The target offers a small nonpolar patch, a valine and a leucine, set among acidic and basic side chains and exposed loop backbone. A binder must cover the patch snugly, satisfy the polar groups around it, and avoid placing like charges together. The binder here is a nanobody, a single antibody domain that reads a surface mainly through three loops, CDR1 to CDR3.

Target, a PRC-barrel domain containing protein: MTVTFTDDDEGKVVVDASGNTLGLVTQIEGDTAYVDPDPSLTETIKADMGWADTESDEYTVDETAVETKASEKLHLRGNL
Starting nanobody: EVQLVESGGGLVQAGGSLRLSCVASGIIISDYQMAWYRQPPGNERDWVATIYDDLTGYADSVKGRFTVSRDNAKNTLYLQMNSLEPEDTATYYCWDMNNEIWGQGTLVTVSS

Co-folded model of the target and the binder:
């Protein structure tokens, strides 16, 4: 089962399955969340997310990557 | 009981600046994700900014002009608004994302 993104998910913090902060949702378009990544992320974590070496502000999370939505956070699946 | 009280709104000319305050009681704001939202006249509330620990984020429409911050000693959340435009006219609310508590709102009117 996948979650459904709505505009209410803008401004939520994105965390991985271990609880590490990945970034902050700035825009929702359809089934895609655009994320400003936490500036403290290591290059290893960015590579694991598929965010390495991008020169755009298109750091994204798809609905299928989300395990659960909370009022304040998107919790990503641990088996991504 | 958790309460959030916004202040600092008012009438300002385009290009001006305002600083909004949100004083919290019943919670310690440094423990929670706090946000600013705004509701333009006749529209739904829109997300403006979020702060959690050292992480801040902004809607594209305000990025570079607005800055969210907090003073933990005063248990107060701030929104510094620079280069204001008529499109920024709205009632501004602070929001405790964890407890889902809204403040009462403070009106900002930006005249051309």
């Amino acid at each position: 089962m996948t979650v459904t993104f709505t505009d209410d998910d803008e401004g939520k913090v994105v965390v991985d399955a271990s609880g590490n902060t990945l970034g902050l949702v700035t825009q929702i378009e359809g089934d895609t969340a655009y994320v400003d990544p936490d500036p403290s992320l290591t290059e290893t974590i960015k590579a694991d997310m598929g965010w390495a070496d991008t020169e755009s502000d298109e750091y994204t999370v798809d609905e299928t990557a989300v395990e659960t939505k909370a009022s304040e956070k998107l919790h990503l699946r641990g088996n991504l | 009981e958790v309460q959030l009280v916004e202040s600092g709104g008012g009438l300002v000319q385009a290009g001006g600046s305002l600083r909004l305050s949100c004083v919290a009681s019943g919670i310690i704001i440094s423990d929670y994700q706090m946000a600013w939202y705004r509701q333009p006249p006749g529209n739904e509330r829109d997300w403006v900014a979020t702060i959690y620990d050292d992480l801040t984020g902004y809607a594209d429409s305000v990025k570079g002009r607005f800055t969210v911050s907090r003073d933990n000693a005063k248990n107060t959340l701030y929104l510094q608004m620079n280069s204001l435009e008529p499109e920024d006219t709205a009632t501004y609310y602070c929001w405790d994302m964890n407890n889902e508590i809204w403040g009462q709102g403070t009106l900002v009117t930006v005249s051309s």

Numbering runs sequentially along each chain. Nothing here is measured: the structures are computed, and the binding changes reflect how favorably a structure prediction model rates each variant's interface.

In the starting model, the binder's Gln33 (CDR1) touches the target's Val13, Glu72 and Lys73. Its Trp47, Thr50, Tyr52 and Leu55 cover the stretch from Glu10 to Thr26, Lys63 forms a salt bridge with Asp36, and Met97, Asn98 and Glu100 (CDR3) meet Lys12, Ser71 and Glu72. This design is the first baseline.

### Variant 1: CDR2

The binder's Leu55 rests on the target's Gly23 and Leu24, while neighboring Thr56 only grazes Leu24. Assess whether L55Y/T56L damages binding to the target.

Prediction: It does; binding suffers badly, and the baseline stands. The model no longer settles on a reliable placement, so there are no new contacts to read. Tyrosine may be too bulky where leucine fitted, but the two edits are not separated.

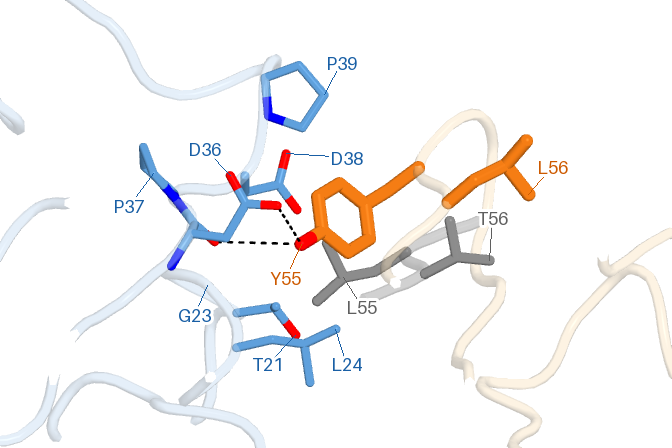
Close-up of L55Y/T56L, old side chains gray and new ones orange, with target residues including Gly23, Leu24 and Asp38 in blue. These views use one predicted model apiece and draw its polar contacts as dashes; the text follows the consensus of the predictions, so the two can differ.

### Variant 2: CDR1

The binder's Gln33 touches the target's Val13, Glu72 and Lys73, and its side chain hydrogen-bonds to the backbone of Glu72. If you can, please tell me: with the Q33V variant, does the binder become less sticky toward the target?

Prediction: No, it becomes stickier, and Q33V joins the baseline. Val33 keeps Val13 and Glu72 but gives up the hydrogen bond. Nearby, the binder's Tyr52 gains Lys73 and Met97 gains Gly11. A compact nonpolar side chain probably suits Val13 better than a polar amide does.

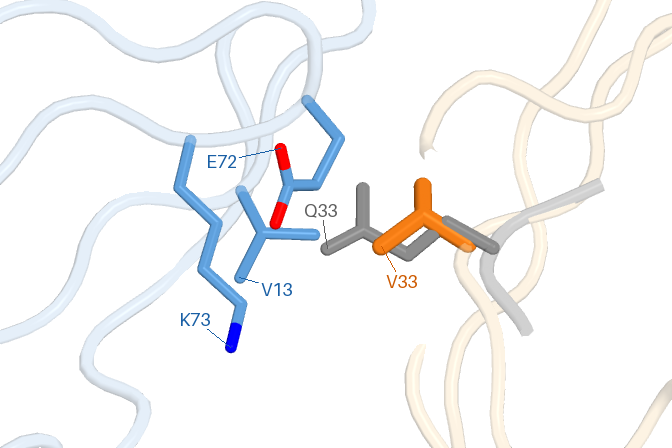
Close-up of Q33V with the target's Val13, Glu72 and Lys73.

### Variant 3: CDR2 and CDR3

The binder's Tyr58 just reaches the target's Thr26. Met97 covers Gly11, Lys12 and Glu72, and its backbone hydrogen-bonds to Ser71. Should I prioritize Y58M/M97I when choosing which binders to make?

Prediction: No, deprioritize it; binding falls, and the baseline is unchanged. Met58 still just reaches Thr26, but Ile97 touches only Ser71 and Glu72. The binder's Asn98 loses its hydrogen bond to Glu72, and Glu100 loses Ser71. Isoleucine's shorter reach may explain the thinner CDR3 contact, though the edits came together.

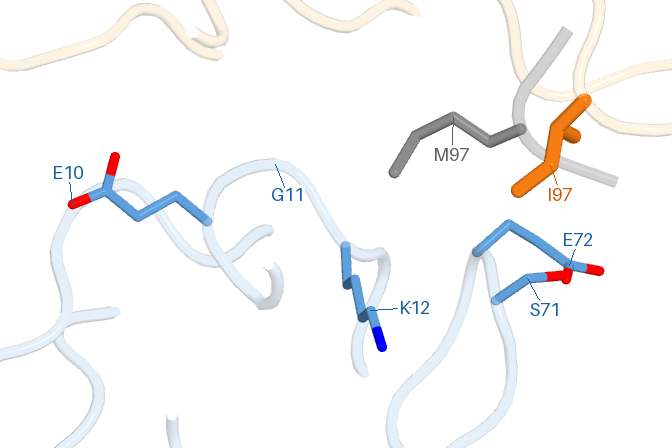
Close-up of M97I with the target's Glu10, Gly11, Lys12, Ser71 and Glu72.

### Variant 4: CDR3

The binder's Asn98 lies against the target's Glu72 and hydrogen-bonds to it. What's the effect of N98F on binding to the target?

Prediction: Neutral. The baseline keeps Asn98. Phe98 still lies against Glu72, and its backbone now hydrogen-bonds to Ser71. That new bond may offset the lost one.

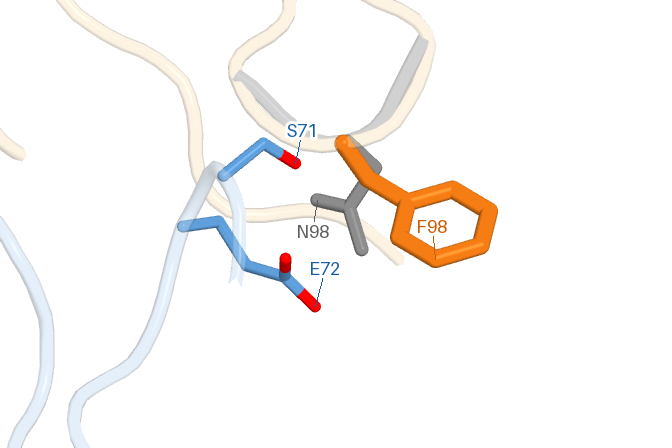
Close-up of N98F with the target's Ser71 and Glu72.

### Variant 5: CDR1

The binder's Val33, now in the baseline, touches the target's Val13 and Glu72. Estimate whether V33W improves, impairs, or maintains binding.

Prediction: Likely impairs, so valine stays. The binder sits differently on the target, with Trp33 against Val13, Thr21, Gly23, Leu24 and Asp38. The longer contact list does not rescue the variant. Tryptophan is probably too large for the original arrangement.

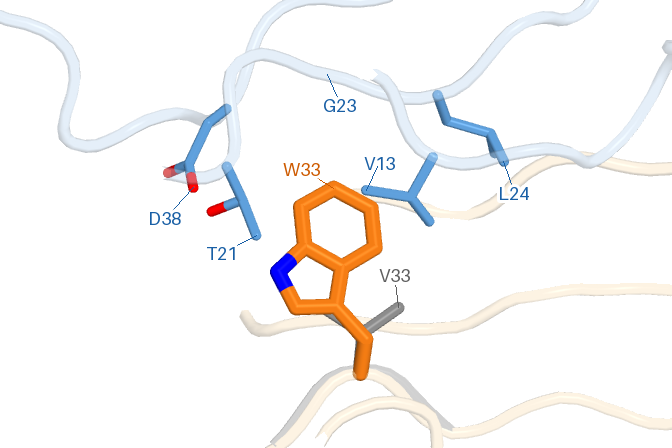
Close-up of V33W, the old binder laid onto the new pose, with the target's Val13, Thr21, Gly23, Leu24 and Asp38.

### Variant 6: CDR1

The same Val33, with the same two target contacts, is exchanged for a smaller aromatic residue than tryptophan. Is the V33Y variant worth synthesizing if my goal is tighter binding?

Prediction: No, it probably binds worse, and the baseline holds. Tyr33 touches Val13 and Thr21 and hydrogen-bonds to Asp38, but the pose shifts. The binder's Thr50 loses Gly11 and its hydrogen bond there, Tyr52 trades Val13 for Pro39, and Asp53 also meets Pro39. The binder's Asp46 comes near the target's Asp8, a pairing of like charges. The new hydrogen bond likely costs more than it returns.

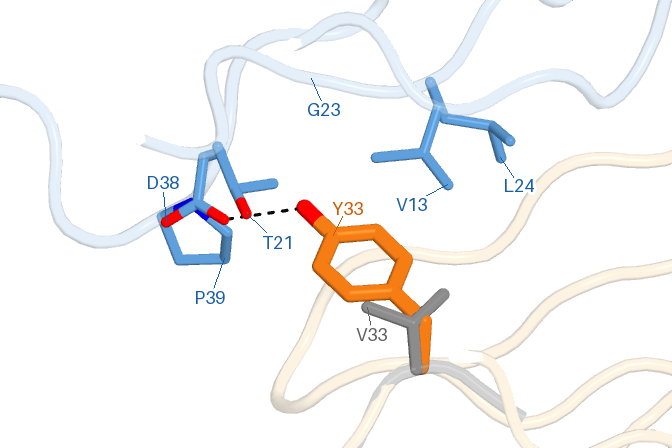
Close-up of V33Y, the old binder laid onto the new pose, with target residues including Val13, Thr21, Asp38 and Pro39.

### Variant 7: CDR3

The binder's Glu100 rests on the target's Ser71. Assess whether E100Q damages binding to the target.

Prediction: It doesn't; binding is stable, and the baseline keeps glutamate. Gln100 rests on the same serine. The two side chains are nearly the same size, so the negative charge itself appears to matter little here.

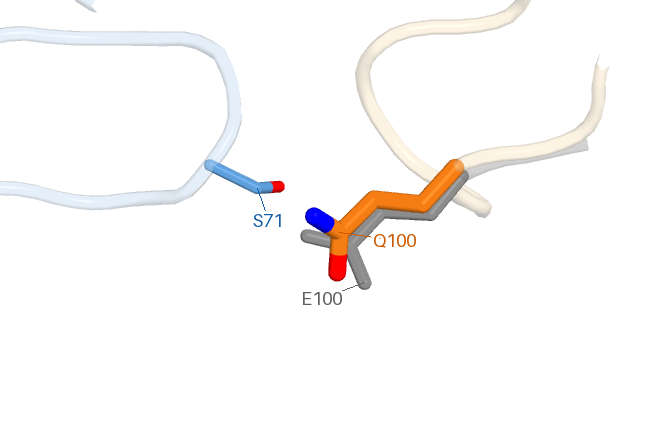
Close-up of E100Q with the target's Ser71.

### Variant 8: CDR2

The binder's Gly57 has no side chain beyond hydrogen and only grazes the target's Leu24. If you can, please tell me: with the G57N variant, does the binder become less sticky toward the target?

Prediction: Yes, less sticky; glycine remains in the baseline. Asn57 gains contact with Leu24, Thr26 and Asp36, while the binder's Tyr52 loses Lys73 and Leu55 loses Gly23. A polar amide is probably a poor match for Leu24.

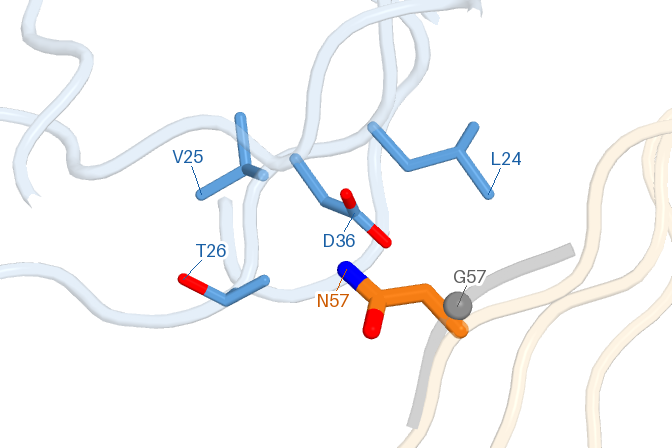
Close-up of G57N with the target's Leu24, Val25, Thr26 and Asp36.

### Variant 9: CDR2

The binder's Thr56 and Gly57 both only graze the target's Leu24. Should I prioritize T56S/G57A when choosing which binders to make?

Prediction: Yes, prioritize it; binding rises, and both edits enter the baseline. Ala57 now rests on Leu24, while Ser56 stays at the fringe, near Leu24 and Asp36. Tyr52 loses Lys73 and Leu55 loses Gly23, just as with G57N, so those losses alone cannot explain that variant's decline. Asn98 also loses its hydrogen bond to Glu72. A small nonpolar group against Leu24 may be the benefit, but the pair is not separated.

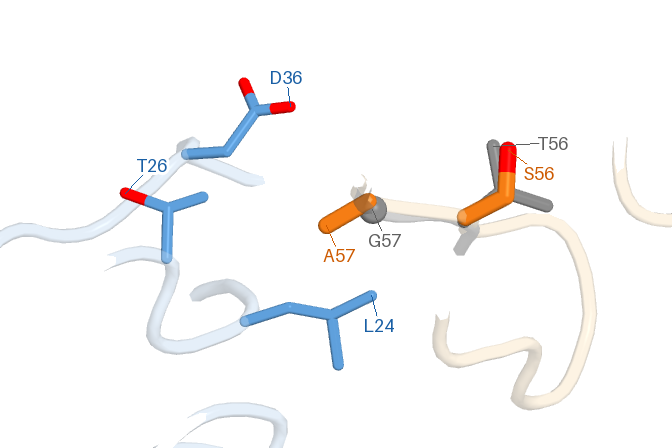
Close-up of T56S/G57A with the target's Leu24, Thr26 and Asp36.

### Variant 10: CDR1

The binder's Ile28 has no steady contact with the target. What's the effect of I28T on binding to the target?

Prediction: Neutral. The baseline keeps isoleucine. Thr28 makes no steady contact either, so a change from nonpolar to polar probably goes unnoticed by the target.

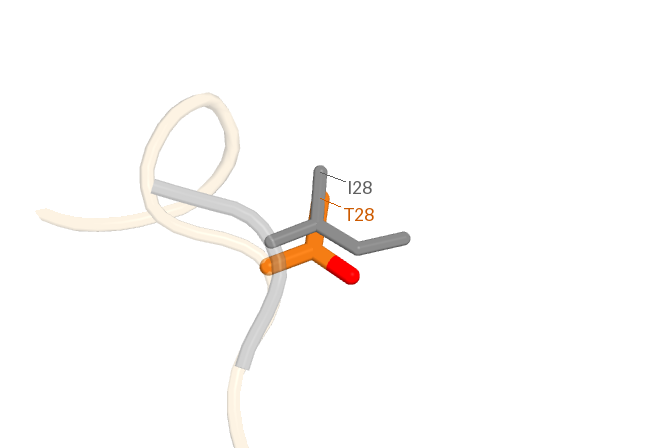
Close-up of I28T, with no target residue near enough to be drawn.

### Variant 11: CDR2

The binder's Thr50 touches the target's Gly11 and Leu24, and its side chain hydrogen-bonds to the backbone of Gly11. Estimate whether T50D improves, impairs, or maintains binding.

Prediction: Likely impairs, and severely; threonine stays. The model finds no dependable placement for this variant, so its contacts cannot be read. A negative charge is probably unwelcome beside Leu24, with the target's acidic Glu10 also in the area.

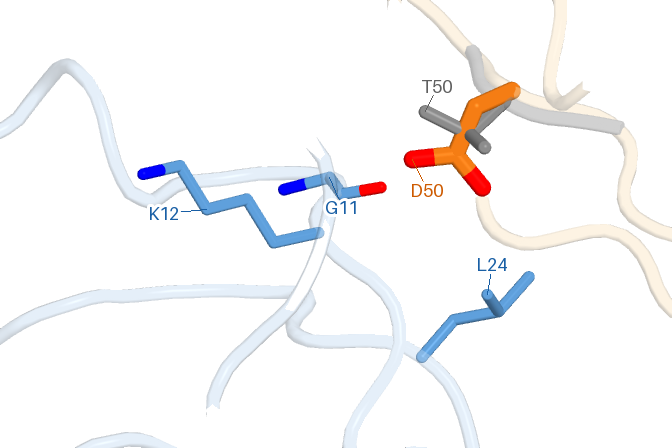
Close-up of T50D, laid onto the earlier design's pose, with the target's Gly11, Lys12 and Leu24.

### Variant 12: CDR2

Thr50, with the contacts just described, is now replaced by a side chain of similar size that cannot hydrogen-bond. Is the T50V variant worth synthesizing if my goal is tighter binding?

Prediction: No, it probably binds far worse, and the baseline stands. Val50 still touches Gly11 but loses both the hydrogen bond and Leu24. Since the size barely changes, the missing hydroxyl is the likely cause.

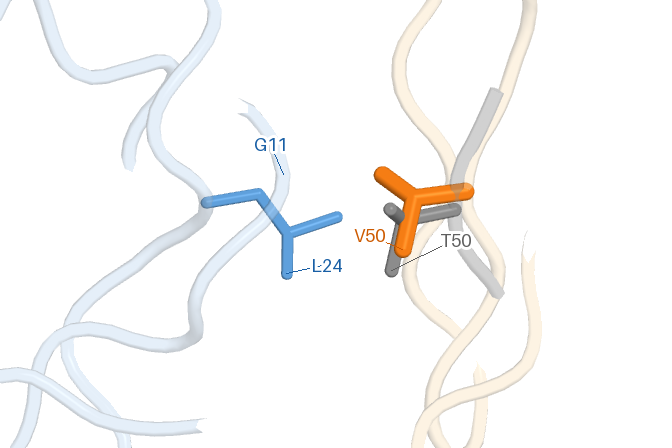
Close-up of T50V with the target's Gly11 and Leu24.

### Variant 13: CDR2

The binder's Tyr52 lies against the target's Val13. Assess whether Y52I damages binding to the target.

Prediction: It does; binding suffers heavily, and tyrosine is retained. No trustworthy pose emerges. Isoleucine is nonpolar too, so the loss probably reflects tyrosine's larger aromatic surface.

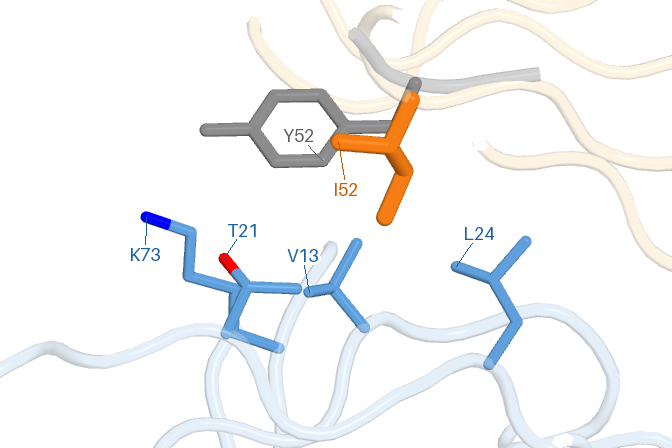
Close-up of Y52I, laid onto the earlier design's pose, with the target's Val13, Thr21, Leu24 and Lys73.

### Variant 14: CDR2 and CDR3

Tyr52 still covers Val13, and the binder's Met97 touches Gly11, Lys12 and Glu72 while its backbone hydrogen-bonds to Ser71. If you can, please tell me: with the Y52G/M97F variant, does the binder become less sticky toward the target?

Prediction: Yes, much less sticky, so neither edit is kept. Again the model cannot place the binder reliably. Glycine removes the whole Tyr52 side chain, a likely contributor, but the share due to M97F is unknown.

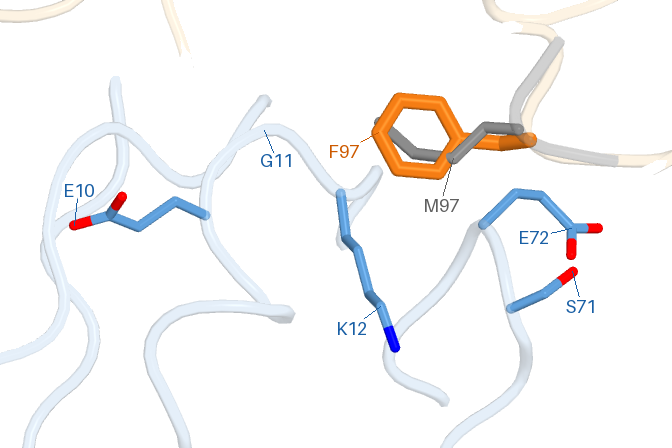
Close-up of M97F, laid onto the earlier design's pose, with the target's Glu10, Gly11, Lys12, Ser71 and Glu72.

### Variant 15: CDR2

The binder's Ser56 sits at the edge, just reaching the target's Leu24 and Asp36. Should I prioritize S56R when choosing which binders to make?

Prediction: No particular reason; binding is unchanged, and serine stays. Arg56 is long and positively charged, yet it too just reaches Leu24 and Asp36. Without a firm partner, the added charge probably contributes little.

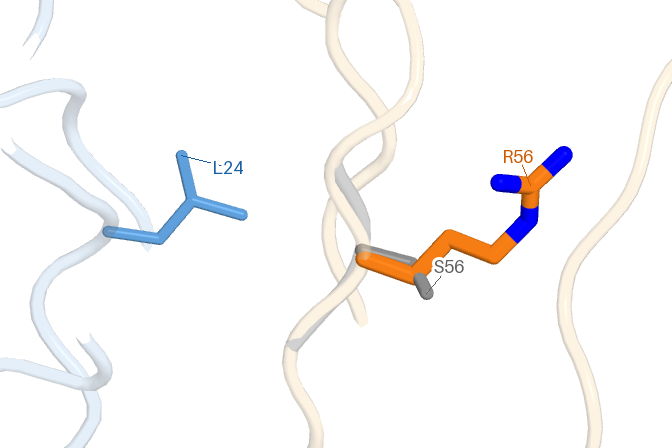
Close-up of S56R with the target's Leu24.

### Variant 16: CDR1

The binder's Tyr32 makes no steady contact with the target. What's the effect of Y32N on binding to the target?

Prediction: Positive. Y32N joins the baseline. Asn32 makes no steady contact either, and the backbone hydrogen bond from the binder's Asn98 to Ser71 disappears. The contacts do not explain the gain; an indirect effect within the binder is possible.

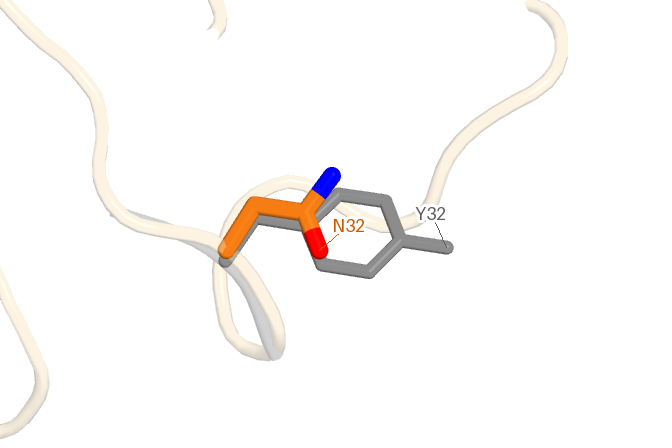
Close-up of Y32N, with no target residue near enough to be drawn.

### Variant 17: CDR1

Ile28 is revisited now that the baseline carries Asn32; it still has no steady target contact. Estimate whether I28T improves, impairs, or maintains binding.

Prediction: Likely maintains, so isoleucine stays. Thr28 remains without a steady contact. The neighboring change at position 32 does not seem to make position 28 matter.

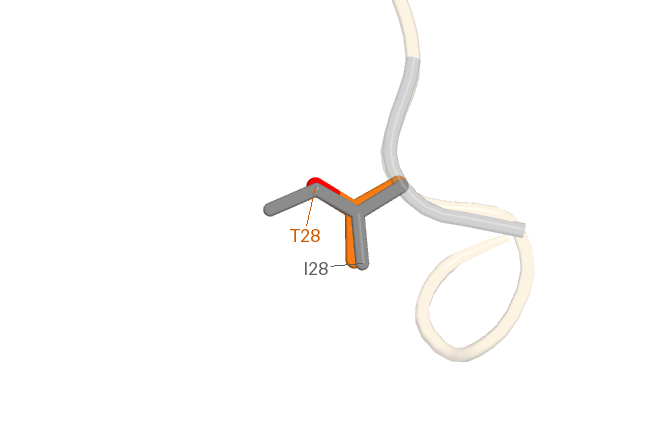
Close-up of I28T, with no target residue near enough to be drawn.

### Variant 18: CDR1

Val33 again touches the target's Val13 and Glu72, and the edit lengthens this nonpolar side chain slightly. Is the V33L variant worth synthesizing if my goal is tighter binding?

Prediction: No, it probably binds far worse, and valine stays. Leu33 keeps both contacts and adds Lys12, so the contact list does not account for the drop. A tight limit on size is one possible reason.

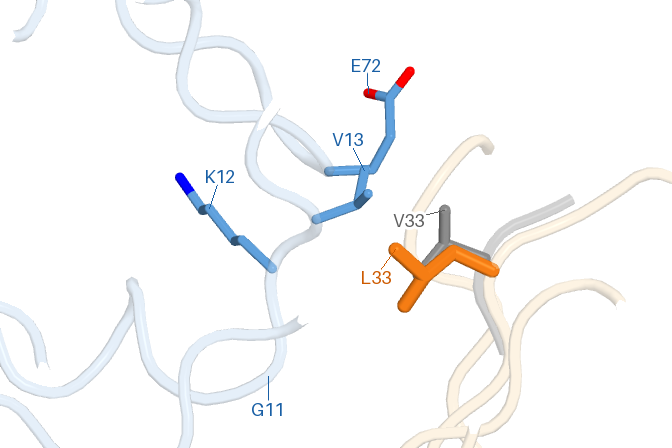
Close-up of V33L with the target's Gly11, Lys12, Val13 and Glu72.

### What this target wants

The best design overall is the last baseline, carrying Y32N/Q33V/T56S/G57A. Its predicted binding is far better than the start's.

Final nanobody: EVQLVESGGGLVQAGGSLRLSCVASGIIISDNVMAWYRQPPGNERDWVATIYDDLSAYADSVKGRFTVSRDNAKNTLYLQMNSLEPEDTATYYCWDMNNEIWGQGTLVTVSS

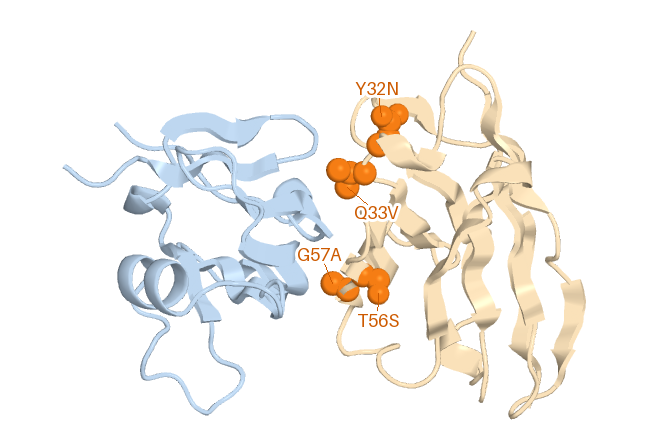
The whole final complex, target pale blue and binder pale orange, with the side chains that differ from the start as orange spheres.

The predictions favor a compact, nonpolar side chain at position 33, facing the target's Val13 and Glu72. Valine outranks glutamine, tryptophan, tyrosine and leucine there. Position 50 favors threonine, which combines small size with a hydrogen bond to Gly11's backbone; both a charge and a purely nonpolar replacement fare very badly. Position 52 favors tyrosine against Val13.

Around the target's Leu24, keep Leu55 and a small side chain at 57. Alanine looks promising there and asparagine does not, though alanine was tried only alongside T56S, and Leu55 was changed only alongside T56L. Met97 spans Gly11, Lys12 and Glu72 and looks worth keeping, but both of its replacements also came with other edits. Trp47, against Glu10, Gly11 and Thr26, was never varied.

Positions 28, 98 and 100 tolerate the swaps tried, as does 56 with arginine, so they offer freedom more than affinity. Asparagine at 32 is favored for reasons the contacts do not show.

Avoid oversized side chains at 33, a negative charge at 50, and the loss of tyrosine at 52. Above all, do not judge a variant by its number of contacts: several here gain contacts and are still predicted to bind worse.